# Reading the interface of a minibinder against a response regulator receiver protein

The target was a response regulator receiver protein from Desulfonatronospira.

Target sequence: MTTSQVLFISTEDHDEQVQNMLVDYGVQVTKISSMQELKEPETKGEYSIVFLDLDLPCVSNNSIYWLRKMTGQAWIIGLSSKRYHPELKESMRSDIFAVLGKPAHSRELQYCLHSLFDLQDG

The starting binder was a helical miniprotein of 69 residues: MSLFEELKEAVKNGDFDKAEEVIEKLFKKVPKGLGHKLFKILTLMRLNSDEVVEELLKIIEEVKKEVEN

This is the structural model for those sequences.
């Protein structure tokens, strides 16, 4: 069984709520402050899930597309302080699994993670 | 009126606040294997655009058929 790797891309401190839920799944968590850090040997690799802070200035349809390529087609969960992202049309259609608020509500996060793990079981 | 018909009506009217309320109820009723489609609906609604309405209605009907089969 391959241990799932989770990546957080955010300039904020960790989300304790996500960490607590992930402990039950036995996942490994890596946090970086920008997509550029994925070029470093210690962070480079395949990830199952990426939590991406959509408020970061580097975020665009193009950068999100490349993030999936660089992480081995990880499921991307956006974290956002904004209700709407009309600028991310391609990403919302093709690359982002879900967008959660800041802070993420525990029920939404639970449904999101369960939905992802149900897909991995199928 | 079923939750699926309420959701379709909200989407057609551009009432995304109502649509989110209905989707929250649907999460409690649909199999977890269909959760990804509910998240797809929520994600597309983040575009706040009339151009996704037909795509949303199509996904909603797909979920309804899977539940009602």
């Amino acid at each position: 069984m391959t241990t799932s790797q989770v990546l957080f891309i955010s300039t904020e401190d960790h989300d304790e709520q996500v960490q607590n839920m992930l402990v039950d799944y036995g996942v490994q968590v890596t946090k970086i402050s920008s997509m550029q850090e994925l070029k470093e040997p210690e962070t480079k690799g395949e990830y199952s899930i990426v939590f991406l802070d959509l408020d970061l200035p580097c975020v665009s349809n193009n950068s999100i597309y490349w993030l999936r390529k660089m992480t081995g087609q990880a499921w991307i969960i956006g974290l956002s302080s904004k209700r709407y992202h009309p600028e991310l049309k391609e990403s919302m259609r093709s690359d982002i699994f879900a967008v959660l608020g800041k802070p993420a509500h525990s029920r939404e996060l639970q449904y999101c993670l369960h939905s992802l793990f149900d897909l991995q079981d199928g | 009126m079923s939750l699926f018909e309420e959701l379709k009506e909200a989407v057609k009217n551009g009432d995304f606040d109502k649509a989110e309320e209905v989707i929250e109820k649907l999460f409690k009723k649909v199999p977890k294997g269909l959760g990804h489609k509910l998240f797809k609906i929520l994600t597309l609604m983040r575009l706040n655009s009339d151009e996704v309405v037909e795509e949303l209605l199509k996904i909603i009907e797909e979920v309804k058929k899977e539940v009602e089969n």

The target's site combined a loop running from K82 to P86, a helix bearing K89, M92 and R93, a hydrophobic stretch from I96 to V99, and a helical face from Y111 to L119. Every residue named here with a number above 69 belongs to the target, and the rest belong to the binder.

At the start, binder helix 3 laid H36, F39, T43, L44, R46 and L47 across this surface. On its flanks, D17 and E20 of helix 2 paired with target R83, while E51 and E55 of helix 4 paired with target K89 and R93. All structures, and the binding outcomes judged from them, were computed rather than measured.

## Design 1

When we introduced E to F at position 20, L to P at position 47 and E to P at position 51, we saw far looser predicted binding. F20 exchanged a salt bridge with target R83 for packing against E108. P47 kept K89 and M92 but lost P86, and P51 gave up the salt bridge to K89. Proline lacks the backbone hydrogen that helices rely on, so two helical prolines were plausible culprits, although neither was tested alone. The starting design remained the running best.

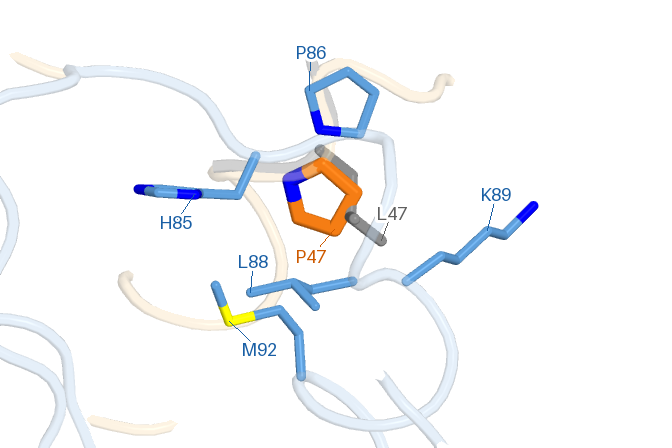
L to P at position 47, with the old side chain gray, the new one orange, and target residues including P86, K89 and M92 blue. Throughout, dashed lines are the polar contacts of just the one model drawn; the discussion ignores those that don't recur across predictions.

## Design 2

Taken together, K to Q at position 40 and T to W at position 43 appeared to disfavor predicted binding strongly. K40 had hydrogen-bonded to the backbone of target M92 and R93, and T43 had nestled against M92 and I96. The variant could not be placed reliably and was dropped. Tryptophan may have been too bulky here, though losing the lysine could also have mattered.

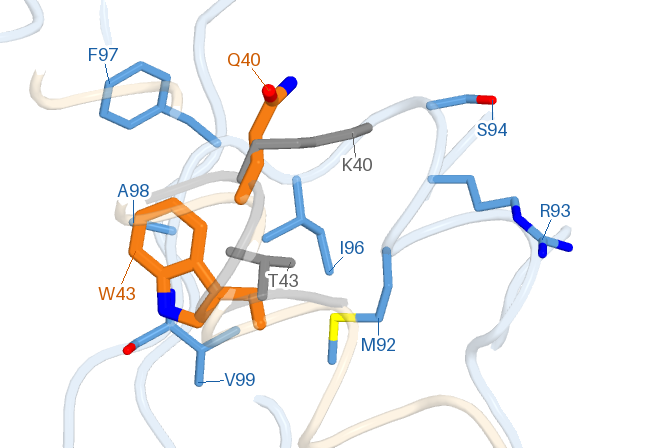
T to W at position 43 and K to Q at position 40, laid onto the earlier pose beside target M92, R93 and I96.

## Design 3

As a result of F to D at position 16 and T to L at position 43, predicted affinity held. D16 hydrogen-bonded to target Y84, which F16 had only grazed, and L43 reached beyond M92 and I96 to F97, A98 and V99. However, K40 and L44 stopped packing against target R93, and L47 left P86, perhaps cancelling the gains. Neither substitution was kept.

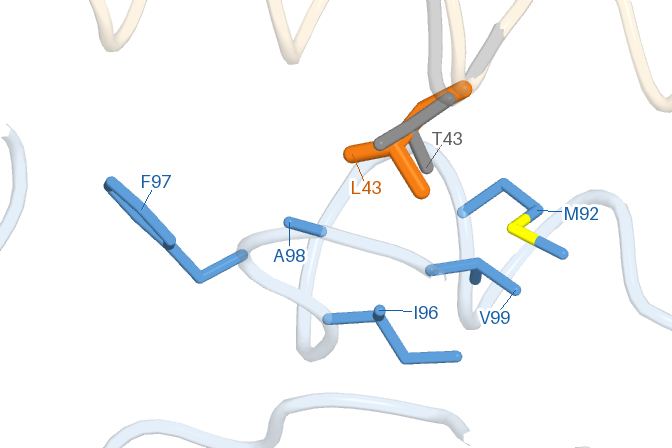
T to L at position 43, with target M92 and I96 through V99.

## Design 4

With D to N at position 17, K to V at position 40 and E to P at position 55, we saw much looser modelled binding. The salt bridge from position 17 to target R83 became a hydrogen bond, and neither V40 nor P55 kept hold of R93. Weaker pairing with both arginines, along with a proline in helix 4, probably contributed. The design was set aside.

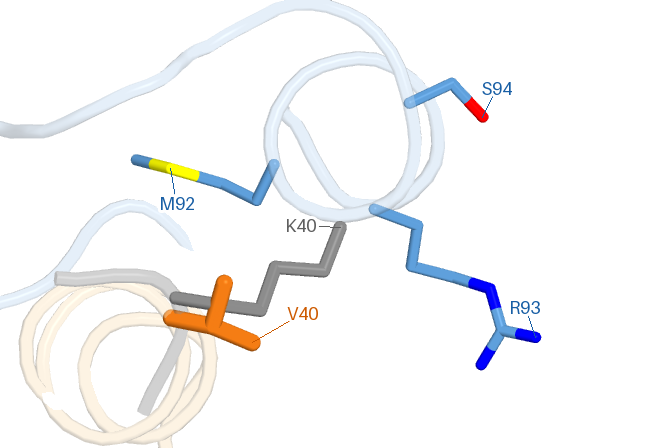
K to V at position 40, with target M92, R93 and S94.

## Design 5

As a group, G to H at position 35, R to E at position 46 and L to W at position 47 appeared to disfavor computed binding heavily. G35 had brushed target S115, R46 had bonded to the loop backbone, and L47 had rested on P86, K89 and M92. No dependable pose emerged, so the charge reversal and the added bulk both remained suspects. Nothing was carried forward.

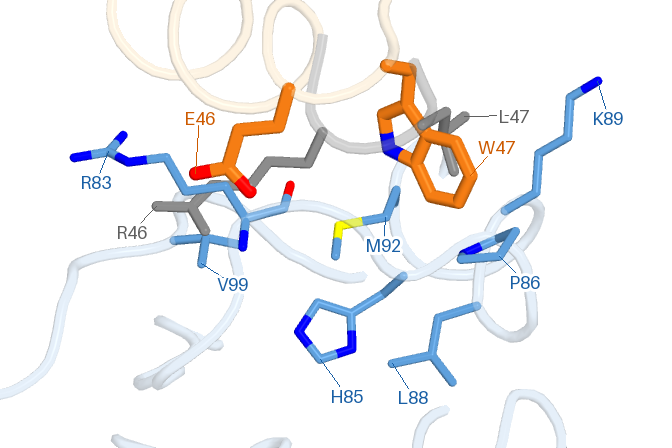
L to W at position 47 and R to E at position 46, with target R83, H85, K89 and M92.

## Design 6

As a result of L to N at position 44, predicted affinity decreased sharply. L44, in helix 3, had lain against target R93, whereas the variant found no convincing placement and was discarded. Arginine has a hydrocarbon stem beneath its charged tip, and leucine may have covered it in a way that the polar asparagine could not.

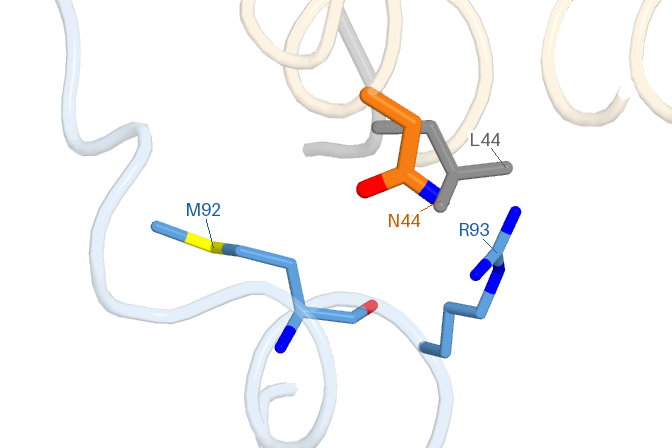
L to N at position 44, laid onto the earlier pose beside target M92 and R93.

## Design 7

When we introduced L to A at position 47, predicted binding stayed steady. Alanine still touched target K89 but no longer reached P86 or M92, while binder V52 came into contact with K89. The full bulk of leucine therefore seemed dispensable at this end of helix 3. The running best was unchanged.

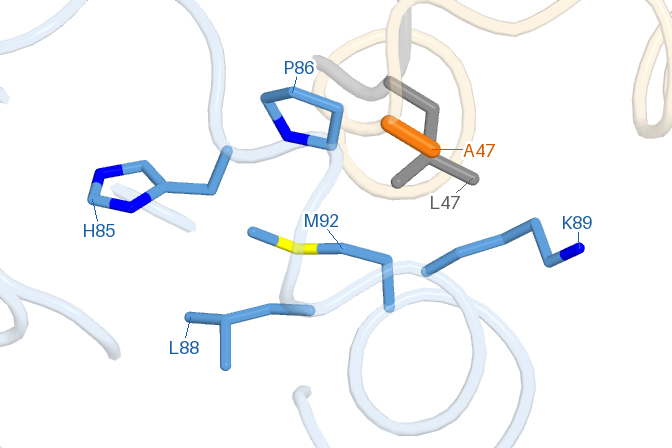
L to A at position 47, with target P86, K89 and M92.

## Design 8

Taken together, F to Y at position 39, M to K at position 45 and R to L at position 46 appeared to disfavor modelled binding severely. F39 had sat among target F97, A98, Y111, C112 and S115, while M45 had only skimmed Y84. Adding a hydroxyl to a largely nonpolar patch or removing the side-chain bonds of R46 could have been costly, but without a trustworthy pose the cause stayed open. The design was dropped.

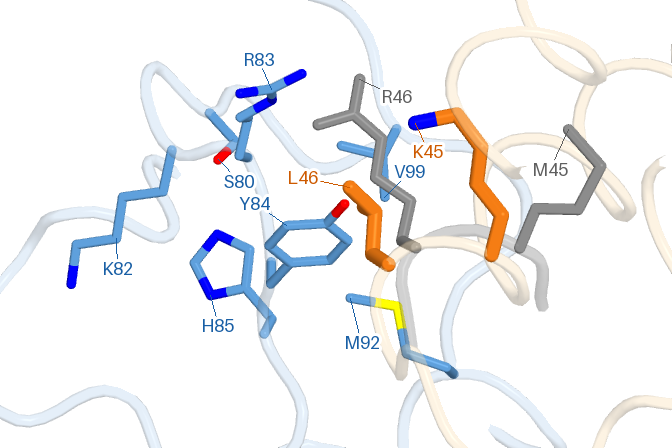
R to L at position 46 and M to K at position 45, with target K82, R83, Y84 and H85.

## Design 9

As a result of R to S at position 46, computed affinity decreased. Serine preserved the backbone-to-backbone hydrogen bond with target H85, but lost the bonds to the K82 and R83 backbone and the packing against V99. This single substitution suggested that the reach and hydrogen-bond donors of arginine mattered, and R46 stayed.

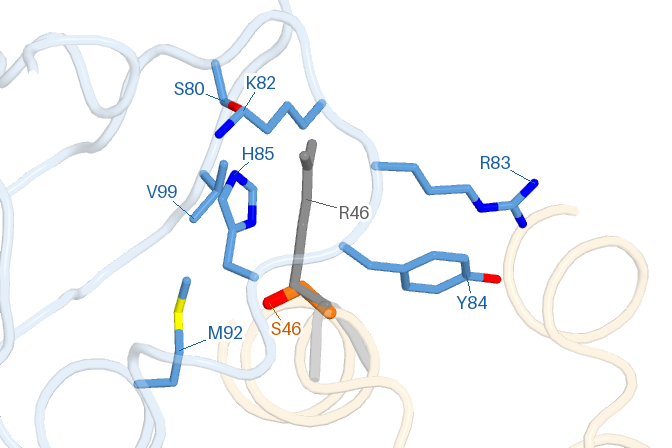
R to S at position 46, with target K82, R83, H85 and V99.

## Design 10

On introducing K to A at position 32, we saw steady predicted binding. At the start of helix 3, lysine had made only glancing contact with target Y111, S115 and D118, and alanine still grazed the last two. The lysine side chain evidently added little. The starting design remained the running best.

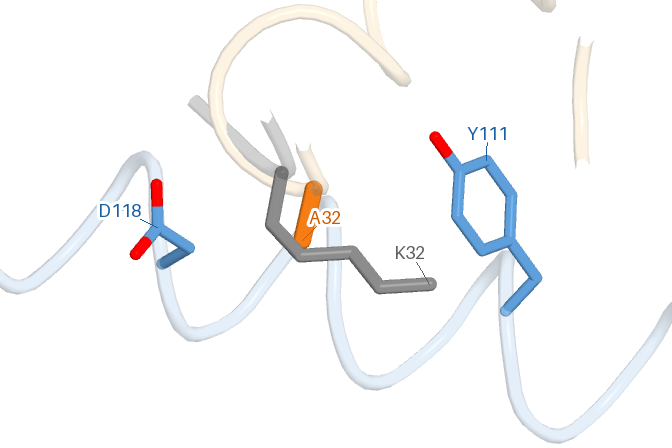
K to A at position 32, with target Y111 and D118.

## Design 11

As a pair, E to F at position 20 and L to I at position 47 appeared to favor predicted binding. F20 traded the R83 salt bridge for packing against target E108, I47 retained K89 and M92, and binder F16 settled onto R83 and Y84. Better nonpolar packing may have outweighed the lost charge pair. Because F20 also occurred in design 1, the prolines now looked more likely to explain that loss. Both substitutions entered the running best.

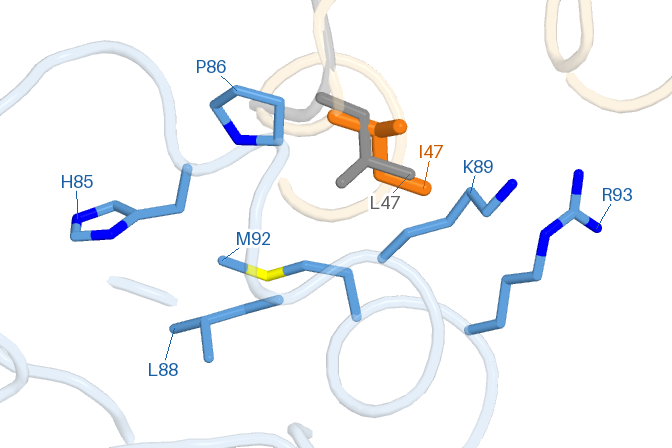
L to I at position 47, with target P86, K89 and M92.

## Design 12

As a result of K to P at position 32, predicted affinity increased. In the running best, lysine had leaned on target D118. Proline instead packed against Y111 and H114, and its backbone hydrogen-bonded to S115. Elsewhere, D17 gained hydrogen bonds to target Y84, and F20 moved from E108 to R83. Proline is well tolerated where a helix begins, and since alanine had made no difference, the ring itself probably helped. P32 was carried forward.

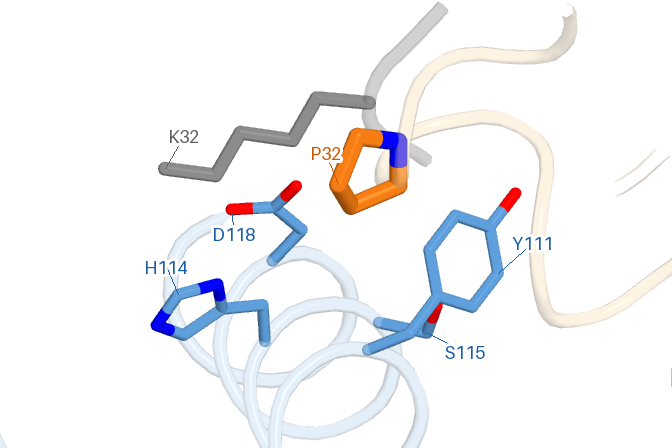
K to P at position 32, with the old binder laid onto the new pose beside target Y111, H114, S115 and D118.

## Design 13

When we introduced D to H at position 17, F to H at position 39 and L to Y at position 44, we saw far looser computed binding. H17 lost the links to target R83 and Y84. H39 kept the same neighbors as phenylalanine, and Y44 added contact with M92 and a bond to the R93 backbone. The missing aspartate or the more polar ring at position 39 might have been responsible, but the effects could not be separated. None was kept.

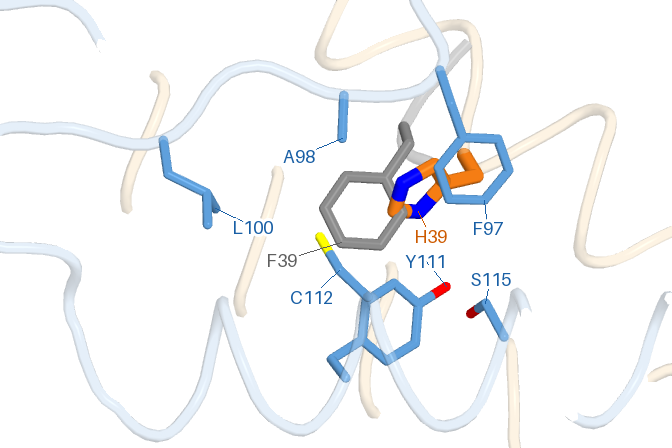
F to H at position 39, with target F97, A98, Y111 and C112.

## Design 14

Taken together, D to E at position 17, F to Y at position 20 and V to E at position 52 appeared binding-neutral in the prediction. E17 kept the salt bridge with target R83 but lost the Y84 bonds, Y20 turned from R83 and Y84 to hydrogen-bond with E108, and E52 paired with R93. These exchanges may have balanced out, and the running best stood.

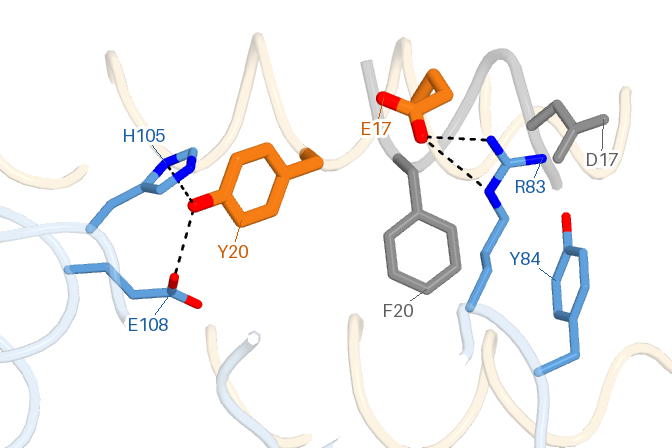
F to Y at position 20 and D to E at position 17, with target R83, Y84 and E108.

## Design 15

After V to E at position 52 alone, modelled affinity held. Valine had scarcely reached target R93, whereas glutamate formed a salt bridge with it. Meanwhile, D17 lost its bonds to target Y84. Exposed charge pairs compete with water, which might explain why this one brought no net benefit. It was not retained.

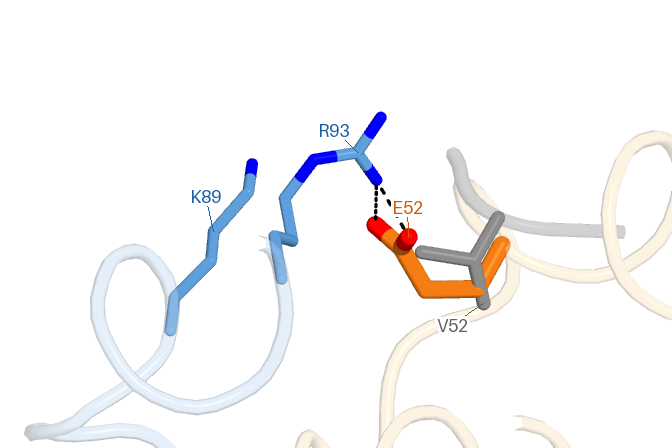
V to E at position 52, with target K89 and R93.

## Design 16

With E to F at position 24 and H to R at position 36, we saw looser predicted binding. Position 24 went from no stable contact to a faint one with target E108. R36 kept the contacts of histidine with F97 and L119 and added W75. The contacts did not explain the decline, and both substitutions were dropped.

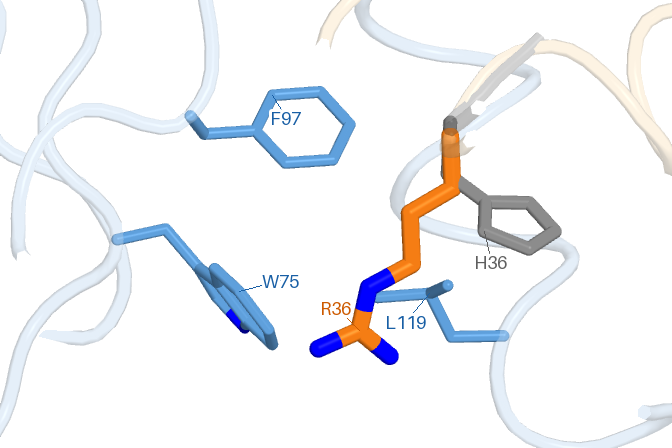
H to R at position 36, with target W75, F97 and L119.

## Design 17

Taken on its own, F to W at position 16 appeared neutral for computed binding. Both rings rested against target Y84, so the larger one seemed to find little extra surface. F16 stayed.

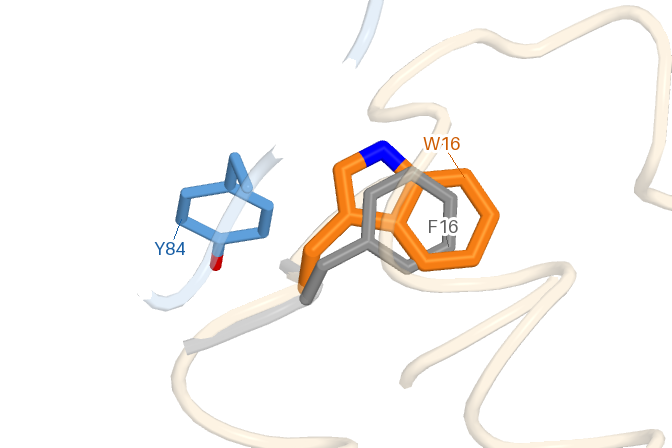
F to W at position 16, with target Y84.

## Design 18

As a result of G to S at position 33, L to Q at position 42 and T to N at position 43, predicted affinity increased. S33 kept the backbone hydrogen bond to target D118, and position 42 still had no lasting target contact. T43 had bonded to the M92 backbone and touched M92 and A98. N43 stayed against M92 but bonded to the backbone of I96 and F97. An amide can both donate and accept hydrogen bonds, which offered a plausible explanation, although no design isolated it. All three substitutions were kept.

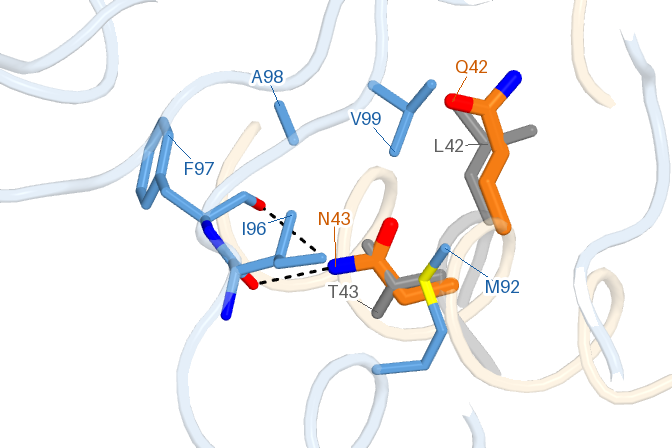
T to N at position 43 and L to Q at position 42, with target M92, I96 and F97.

## What this target wants from a binder

Design 18 was the overall best, with far better predicted binding than the start. It carried F20, P32, S33, Q42, N43 and I47.

Final sequence: MSLFEELKEAVKNGDFDKAFEVIEKLFKKVPPSLGHKLFKIQNLMRINSDEVVEELLKIIEEVKKEVEN

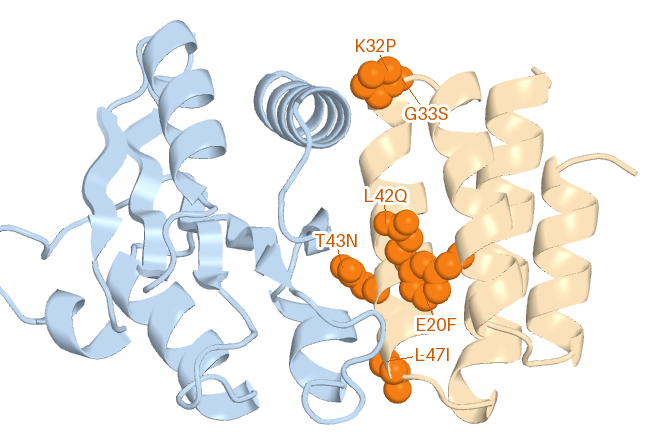
The final complex, with the target pale blue, the binder pale orange, and side chains that differ from the start as orange spheres.

The predictions favored an interface carried by helix 3. Single substitutions gave the clearest evidence, supporting proline at position 32 against target Y111 and H114, leucine over asparagine at position 44 near R93, and arginine at position 46 reaching the loop backbone. Combined substitutions gave more tentative support to H36 against F97 and L119, F39 in the nonpolar patch, and a compact hydrogen-bonding residue at position 43. Position 47 accepted small or medium aliphatic side chains.

On the flanks, the favored design placed aromatic residues at positions 16 and 20 and an acid at position 17 around target R83 and Y84, with acids at positions 51 and 55 facing the helix bearing K89 and R93. An extra salt bridge from position 52 or a larger ring at position 16 brought no predicted gain.

The predictions disfavored replacing R46 or putting asparagine at position 44. They also disfavored designs with prolines at helical positions 47, 51 or 55, tryptophan at 43 or 47, or more polar rings at 39, although each of those was seen only alongside other substitutions.